# Minibinder mutants against the Vibrio mytili DUF1840 domain-containing protein

A phenylalanine on a surface strand is the most distinctive feature of this site: a large, greasy ring that a binder can cover. It belongs to the DUF1840 domain-containing protein from Vibrio mytili, the target here.

Target sequence: MLITFRCKAYANVMMFGDVALHMLQLMGVSQTVPSSISPTEAATALSNLKAAIEQEKARAQDEDKQDEDNDDEWAPTPVSLSSRAIPLIELLSAAVADDCDVMWDSN

That ring is Phe16 of the target. Around it lie Leu2, Thr4, Arg6 and Met14 on neighbouring stretches of strand, Met1, Asn12 and Asn107 in loops, and Arg84 and Pro87 in a helix. The site is therefore mostly greasy, with two positive charges and some exposed backbone at its edges.

The binder is an 84-residue helical minibinder.

Starting design: NNEEEFSDEEWARRFYRLLRELMRKMGGRTSNNVQVLFEAFMKVRKSGGPESIEELKEAIREFMEQVEDNPEARKLLIEMLRLI

In silico complex, binder last:
């Protein structure tokens, strides 16, 4: 399942449904699909998402800070949550700047 | 050819070539949406099930809407749809 975030001020952002629902949770908005938020709600969602991503980065850094990382770095590194969030942060920022709604839907 | 039980390696090579050409035409940097296309393709390669194939079709159709004013990119996406 794919979920697409849309706003008049930015290009659409596609996410797999499980990633998208996690982003909605971090944004502090309804996890219903389809749904939408106002520019005021987008500003709050943007702040919430940024804060959650910084917390996730801090937790990940603590685990990596063990220094004697005895794992076999050969394992492929998955795309981080923060990297997946960047386009959505940009979309929310554009929506706030242009005072437009943000919506999301699925196919 | 047992398309339902086996991944068609010729299919996969043709699809991957189209994806690489799309990346080149989109400026060389992977956008989020091109990355989603790659991930959907990899899911089809791993499972080949109808859910993964439908997700790939959804990604292609959504991406076509985002490049309405780029006929070369749309042509590549249409060719990808014809392969699946």

In the starting model, helix 2 of the binder covered Phe16 with Val36, Glu39, Ala40 and Lys43, and Glu39 also paired with Arg84. Asn32 and Asn33, at the start of that helix, hydrogen-bonded to target backbone. Helix 3 placed Glu55 by Met1, and Glu62 and Glu65 by Arg6. Every structure and every binding outcome below was computed, and none was measured. Each mutant is compared with the reference, meaning the best design up to that point.

1. The first mutant carried E55K + E58P, both in helix 3. Glu55 hydrogen-bonded to the backbone of Met1 and packed against Met1 and Phe16, while Glu58 only grazed Met1, Leu2 and Asn107. With E55K + E58P, binding was predicted to weaken, and the reference stayed as it was. The model gave no reliable placement for the mutant, so its new contacts can't be read. Proline lacks the backbone hydrogen that a helix normally uses, so E58P may have disturbed helix 3, but the two changes were not separated.

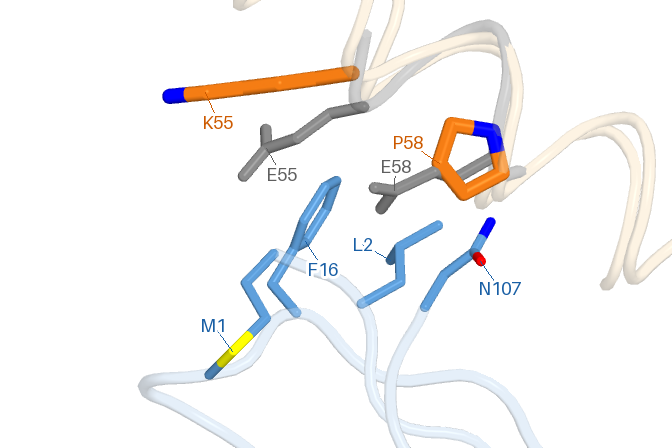
E55K + E58P laid onto the earlier design's pose, near Met1, Leu2, Phe16 and Asn107 of the target; the old side chains are gray, the new ones orange and the target's residues blue. The close-ups each come from a single predicted structure, whose polar contacts are dashed; a bond that most other predictions lack is treated as absent in the text.

2. The next mutant, E58K + F63L, also changed helix 3. Glu58 made only light contact with Met1, Leu2 and Asn107, and Phe63 did little more than brush Met14. E58K + F63L was likely an improvement, by prediction, and it became the reference. Lys58 now packed against Asn107, Leu63 had no lasting contact with the target, and Arg29 of the binder gained packing on Tyr10. The longer lysine probably reached the target better than glutamate had, though F63L came with it and its share is unknown.

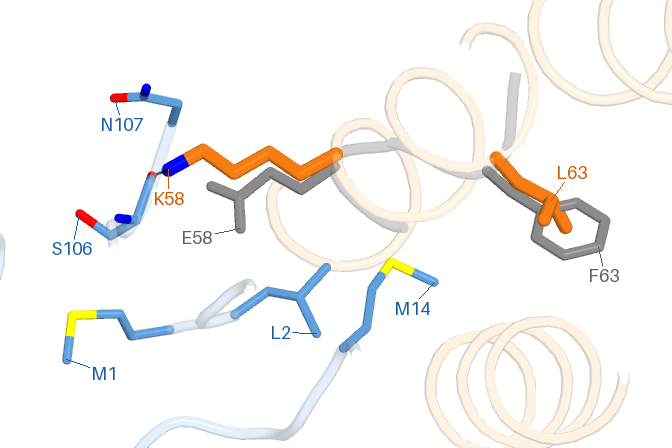
E58K + F63L, near Met1, Leu2, Met14, Ser106 and Asn107 of the target.

3. N32H changed the first residue of helix 2. Asn32 packed against Pro87 and, in the starting model, its side chain also hydrogen-bonded to the backbone of Met14. N32H on the binder: predicted binding far down against the reference, which was kept. No trustworthy pose came out for His32. The larger, differently shaped ring probably could not replace the small amide of asparagine here.

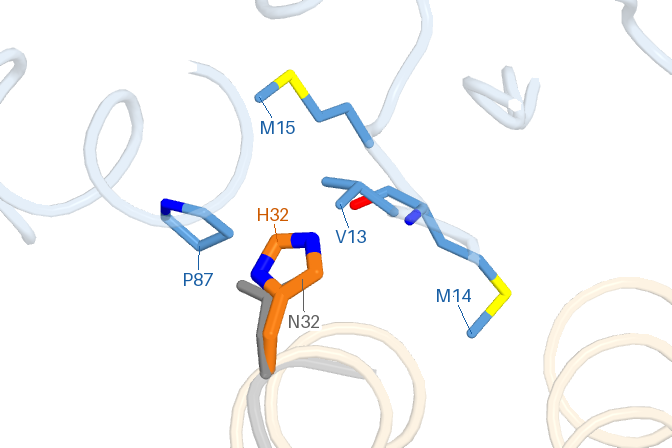
N32H laid onto the earlier design's pose, near Val13, Met14, Met15 and Pro87 of the target.

4. T30H + N32H paired the histidine at position 32 with another in the loop just before helix 2. Thr30 had no steady contact with the target; Asn32 packed against Pro87. Put simply, T30H + N32H was predicted to make this binder stick to the target much less tightly, and the reference was unchanged. Again the model could not place the new side chains with confidence. The loss matched that of N32H alone in kind, so the change at Asn32 was probably enough to explain it.

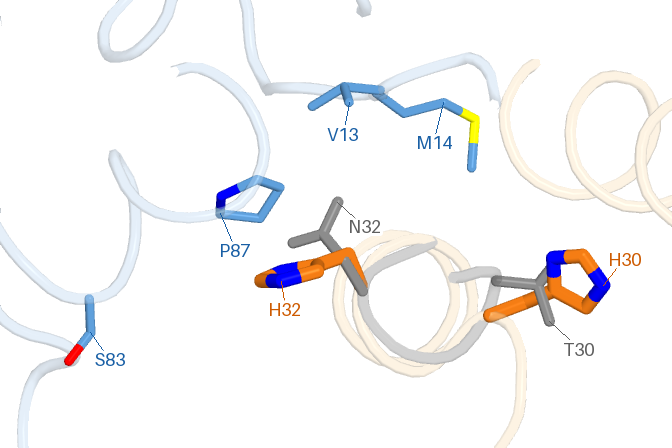
T30H + N32H laid onto the earlier design's pose, near Val13, Met14, Ser83 and Pro87 of the target.

5. N32H + M64R joined the same histidine to a change in helix 3. Asn32 packed against Pro87, while Met64 had no steady contact with the target. With N32H + M64R, binding was predicted to weaken greatly, and the reference stayed in place. The pose was too uncertain to show what either residue did. N32H alone had already given a large loss, so this mutant said little about M64R.

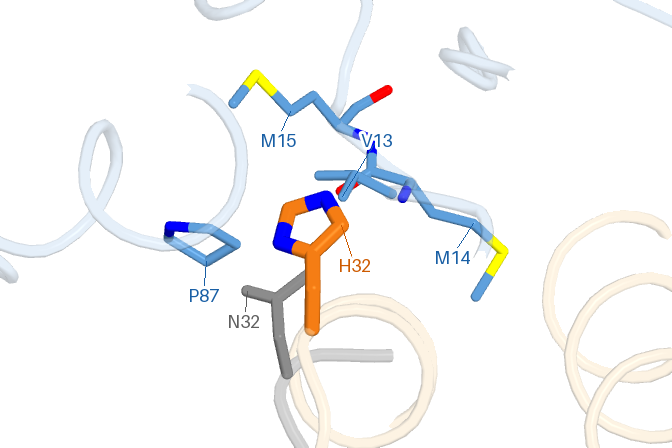
N32H, from the N32H + M64R mutant, laid onto the earlier design's pose, near Val13, Met14, Met15 and Pro87 of the target.

6. V36F + K43S changed two helix 2 residues that faced the greasy centre of the site. Val36 packed against Met14 and Phe16, and Lys43 packed against Phe16. V36F + K43S was likely a severe setback, by prediction, and was not carried forward. No dependable contacts could be assigned to either new residue. Phenylalanine is much bulkier than valine and serine much shorter than lysine, so either could have spoiled the fit over Phe16; the pair does not say which.

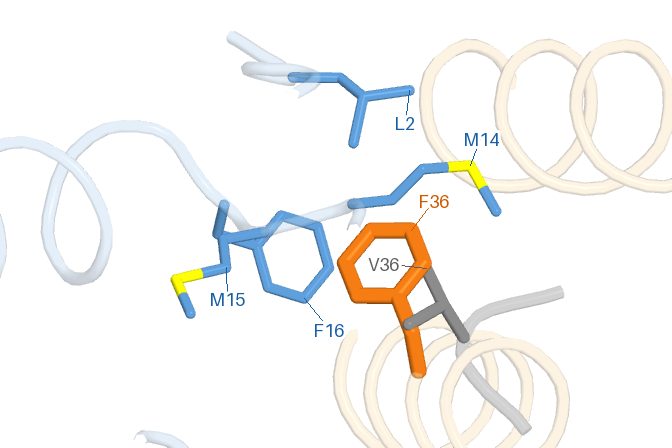
V36F, from the V36F + K43S mutant, near Leu2, Met14, Met15 and Phe16 of the target.

7. R29W + E62M changed the loop before helix 2 and the middle of helix 3. Arg29 packed against Tyr10 and Ala11. Glu62 formed a salt bridge with Arg6, hydrogen-bonded to Asn12 and packed against Thr4 and Met14. R29W + E62M on the binder: predicted binding down against the reference, which was retained. Trp29 kept only Ala11, and Met62 kept Thr4 and Met14 but lost its polar partners. New packing by Ala12 and Phe38 of the binder on Trp74, and by Phe38 on Pro76, did not make up for this. An uncharged methionine cannot pair with Arg6, which may account for part of the loss.

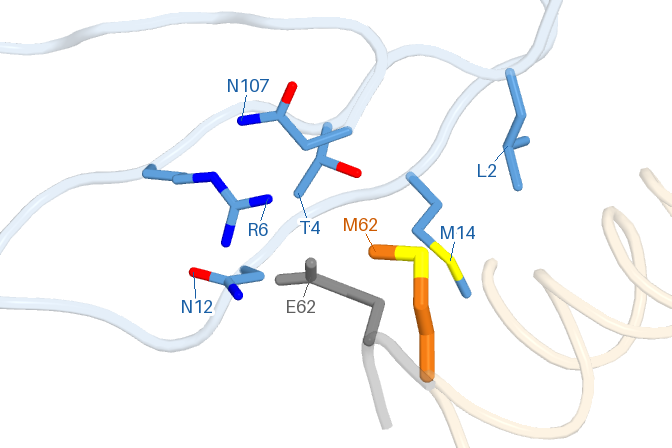
E62M, from the R29W + E62M mutant, near Leu2, Thr4, Arg6, Asn12, Met14 and Asn107 of the target.

8. E10G + T30H changed helix 1 and the loop before helix 2. Neither Glu10 nor Thr30 had a steady contact with the target. Put simply, E10G + T30H was predicted to make this binder stick to the target more tightly, and it became the reference. His30 now lightly touched Ala11, Gly10 still touched nothing, and Ala59 of the binder gained packing on Met14. These small gains don't fully explain the result, and the two changes were not tested apart.

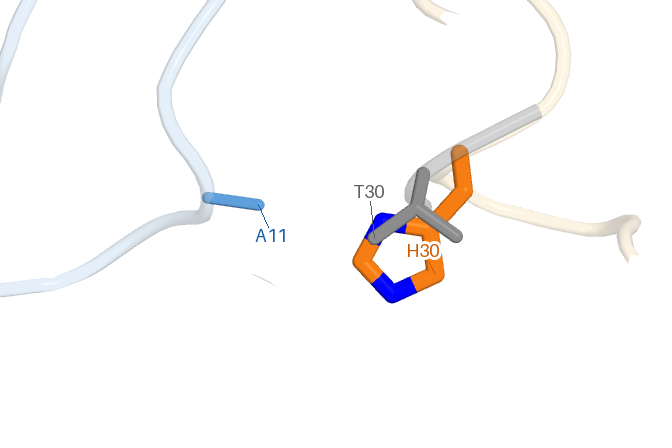
T30H, from the E10G + T30H mutant, near Ala11 of the target.

9. V36M was a single change in the middle of helix 2. Val36 packed against Met14 and Phe16. With V36M, binding was predicted to weaken by a large margin, and the reference was kept. Met36 still packed on Phe16, but its other contact moved from Met14 to Met15. Methionine is greasy too, so polarity was not the problem; its longer side chain probably fitted this spot less well than compact valine.

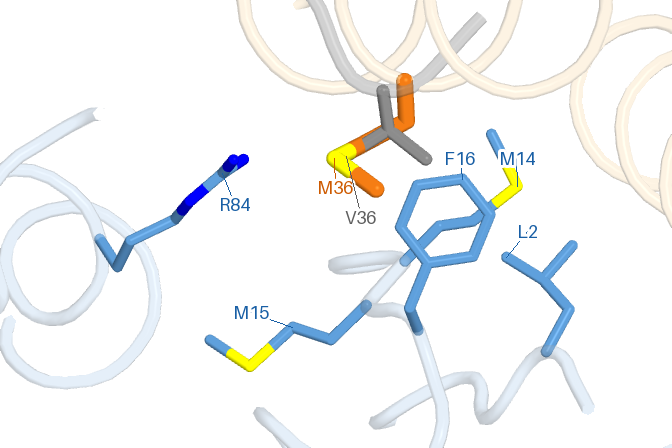
V36M, near Leu2, Met14, Met15, Phe16 and Arg84 of the target.

10. K43E + Q66L changed one residue in helix 2 and one in helix 3. Lys43 packed against Phe16, and Gln66 packed against Asn12. K43E + Q66L was likely a major setback, by prediction, and the reference did not change. Glu43 had no steady contact with the target, Leu66 still packed on Asn12, and Glu55 of the binder lost its packing on Phe16. The shorter glutamate probably gave up the cover that lysine's long chain had provided, though Q66L may also have contributed.

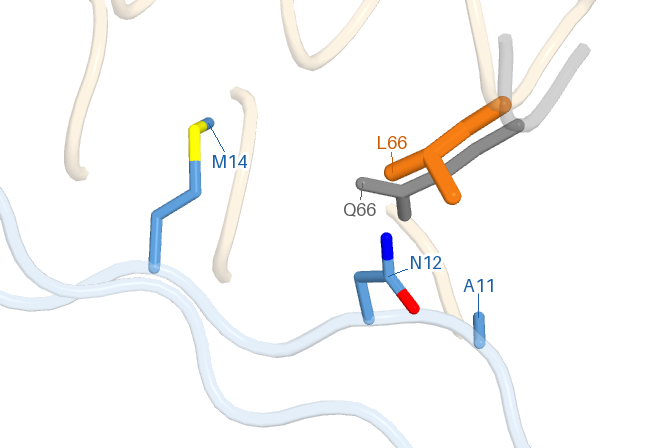
Q66L, from the K43E + Q66L mutant, near Ala11, Asn12 and Met14 of the target.

11. D8S + E55I paired a change in the loop before helix 1 with one in helix 3. Asp8 had no steady contact with the target. Glu55 hydrogen-bonded to the backbone of Met1 and packed against Met1 and Phe16. D8S + E55I on the binder: predicted binding about level with the reference, which was left as it was. Ser8 made no contact, and Ile55 kept Phe16 but lost Met1. Isoleucine's greasy fit against Phe16 may have offset the lost hydrogen bond.

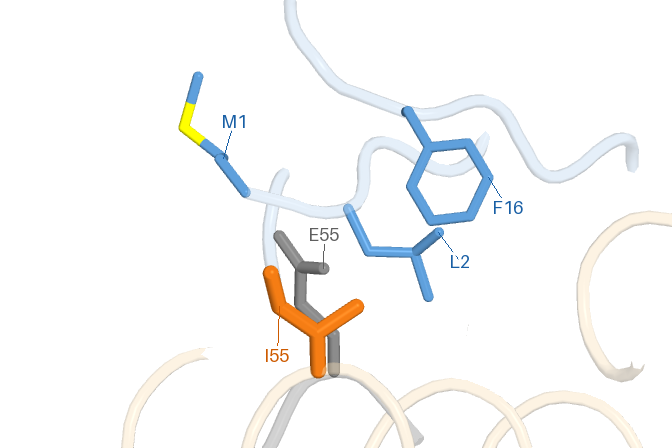
E55I, from the D8S + E55I mutant, near Met1, Leu2 and Phe16 of the target.

12. E39P + K58A changed helix 2 and helix 3. Glu39 packed against Phe16 and formed a salt bridge with Arg84. Lys58 hydrogen-bonded to the backbone of Ser106 and packed against Asn107. Put simply, E39P + K58A was predicted to make this binder stick to the target far less tightly, and the reference stood. The new residues could not be placed reliably. Proline carries no charge for Arg84 and tends to break helices, while alanine is too short to replace lysine's reach; the two effects can't be divided.

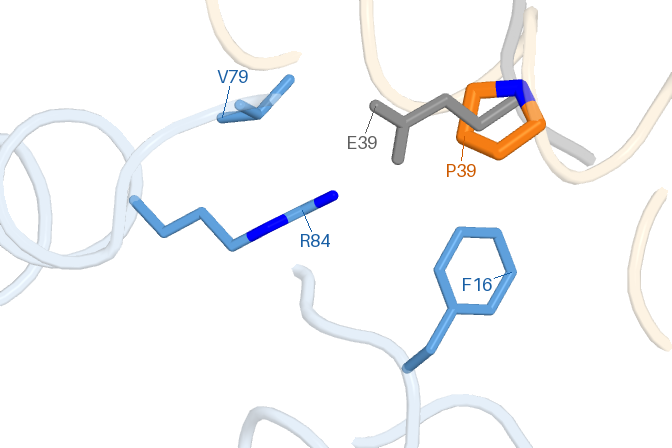
E39P, from the E39P + K58A mutant, laid onto the earlier design's pose, near Phe16, Val79 and Arg84 of the target.

13. E55I was then made alone. In the reference, Glu55 still hydrogen-bonded to the backbone of Met1 and packed against Met1 and Phe16. With E55I, binding was predicted to hold roughly steady, and the reference was kept. Ile55 packed on Phe16 only, while Glu65 of the binder gained a salt bridge with Arg6. As before, greasy contact probably made up for the lost polar one.

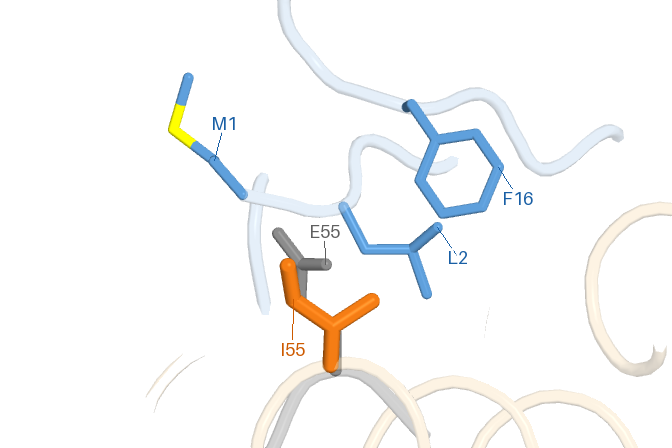
E55I as a single change, near Met1, Leu2 and Phe16 of the target.

14. R29Q + M64R changed the loop before helix 2 and an outlying part of helix 3. Arg29 packed against Tyr10 and Ala11, while Met64 had no steady contact with the target. R29Q + M64R was likely an improvement, by prediction, and it became the reference. Neither Gln29 nor Arg64 held a steady contact; the only gain was Met42 of the binder packing on Pro76. The contacts do not account for the result, and the credit can't be split.

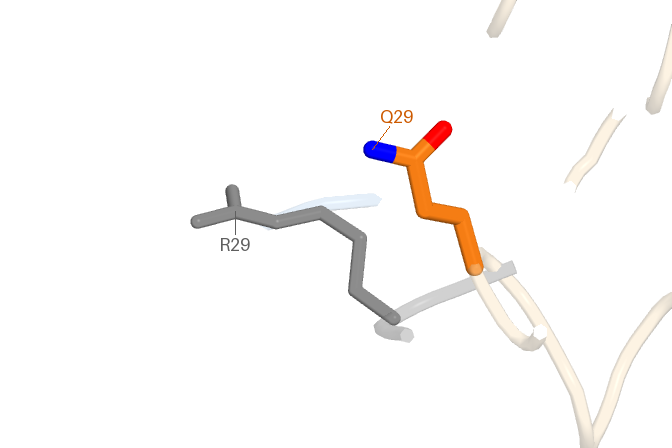
R29Q, from the R29Q + M64R mutant, with the old binder laid onto the new pose and no target residue close enough to be drawn.

15. K58Y returned to helix 3 as a single change. Lys58 hydrogen-bonded to the backbone of Ser106 and packed against Asn107. K58Y on the binder: predicted binding up against the reference, and the mutant took its place. Tyr58 packed against Leu2, Met14, Ser106 and Asn107 and hydrogen-bonded to Thr4. Val36 and Glu55 gained packing on Leu2, while Ala40 lost Phe16 and Glu62 lost Thr4. Tyrosine probably suited this mixed patch because its ring covers greasy surface while its hydroxyl can still hydrogen-bond.

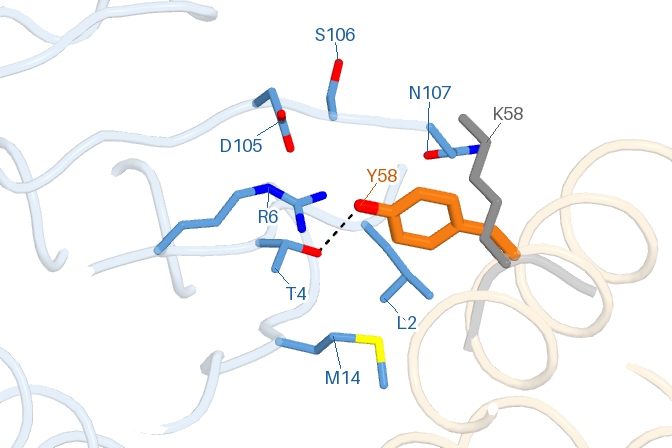
K58Y, near Leu2, Thr4, Arg6, Met14, Asp105, Ser106 and Asn107 of the target.

16. N32I + E62M changed the start of helix 2 and the middle of helix 3. Asn32 hydrogen-bonded to the backbone of Met14 and packed against Pro87; Glu62 formed a salt bridge with Arg6 and packed against Met14. Put simply, N32I + E62M was predicted to make this binder stick to the target less tightly, and the reference was unchanged. Ile32 kept only Pro87, and Met62 packed on Thr4, Arg6 and Met14. Gln29 gained packing on Ala11 and Gln35 a hydrogen bond to the backbone of Thr77, while Val36 lost Leu2. Both changes replaced polar side chains with greasy ones, and the lost hydrogen bond and salt bridge probably mattered more than the added packing.

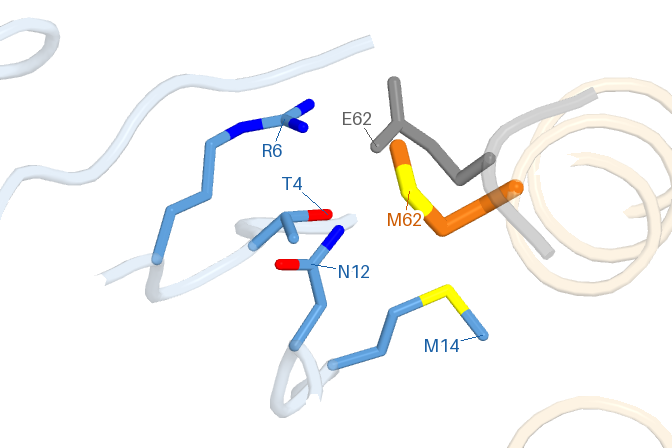
E62M, from the N32I + E62M mutant, near Thr4, Arg6, Asn12 and Met14 of the target.

17. N33W + E55Y changed helix 2 and helix 3. Asn33 hydrogen-bonded to the backbone of Asn12 and Met14 and packed against Met14. Glu55 hydrogen-bonded to the backbone of Met1 and packed against Met1 and Leu2. With N33W + E55Y, binding was predicted to weaken greatly, and the reference held. The model offered no dependable pose. Tryptophan is far larger than asparagine and lacks its amide, so N33W may have cost the backbone hydrogen bonds, but E55Y was not tested alone.

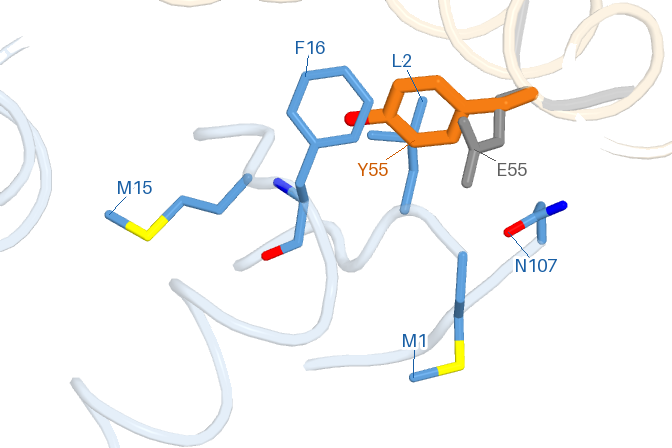
E55Y, from the N33W + E55Y mutant, laid onto the earlier design's pose, near Met1, Leu2, Met15, Phe16 and Asn107 of the target.

The best design overall was the K58Y mutant, which carried E10G, R29Q, T30H, E58Y, F63L and M64R relative to the start. It was predicted to bind far better than the starting design.

Final design: NNEEEFSDEGWARRFYRLLRELMRKMGGQHSNNVQVLFEAFMKVRKSGGPESIEELKYAIRELREQVEDNPEARKLLIEMLRLI

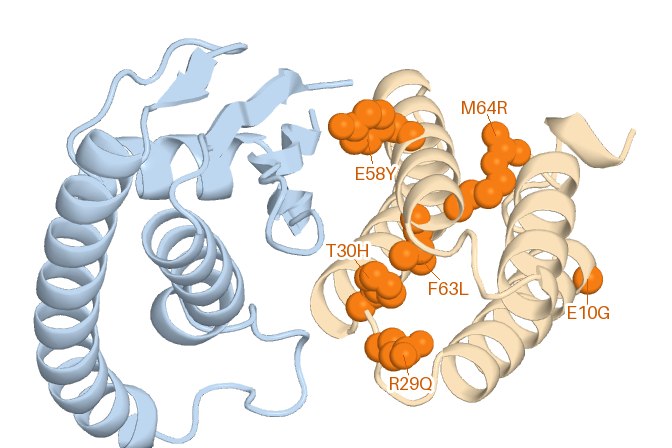
The whole final complex, with the target in pale blue, the binder in pale orange and the side chains that differ from the start as orange spheres.

## What this target wants from a binder

The predictions favor a helix that starts with small amides and then lies across Phe16. Asn32 is the best-supported of these: histidine there was costly even alone, and isoleucine was part of a weaker pair. Asn33 makes similar backbone hydrogen bonds, but only one paired mutant tested it. Position 36 wants a compact greasy side chain; valine outdid methionine directly, and phenylalanine fared badly in a pair. A long side chain at 43, such as lysine, and an acid at 39 facing Arg84 also look worth keeping, though every test of them came in pairs.

On the other helix, position 58 gives the clearest gain. Tyrosine, which covers Leu2 and Met14 and hydrogen-bonds to Thr4, was predicted to beat lysine in a direct comparison. An acid at 62 suits Arg6, and methionine there appeared in two weaker pairs. Position 55 is more forgiving, since glutamate and isoleucine came out about equal, but lysine and tyrosine there were seen only in losing pairs.

The predictions advise against bulk at 32 and 36, and against trading the polar groups that face target backbone or Arg6 for greasy ones. Proline inside either contacting helix is also best avoided, with the caution that it was never tested alone. The gains that came with changes at 10, 29, 30, 63 and 64 are real only as pairs in the model, and the contacts explain them poorly.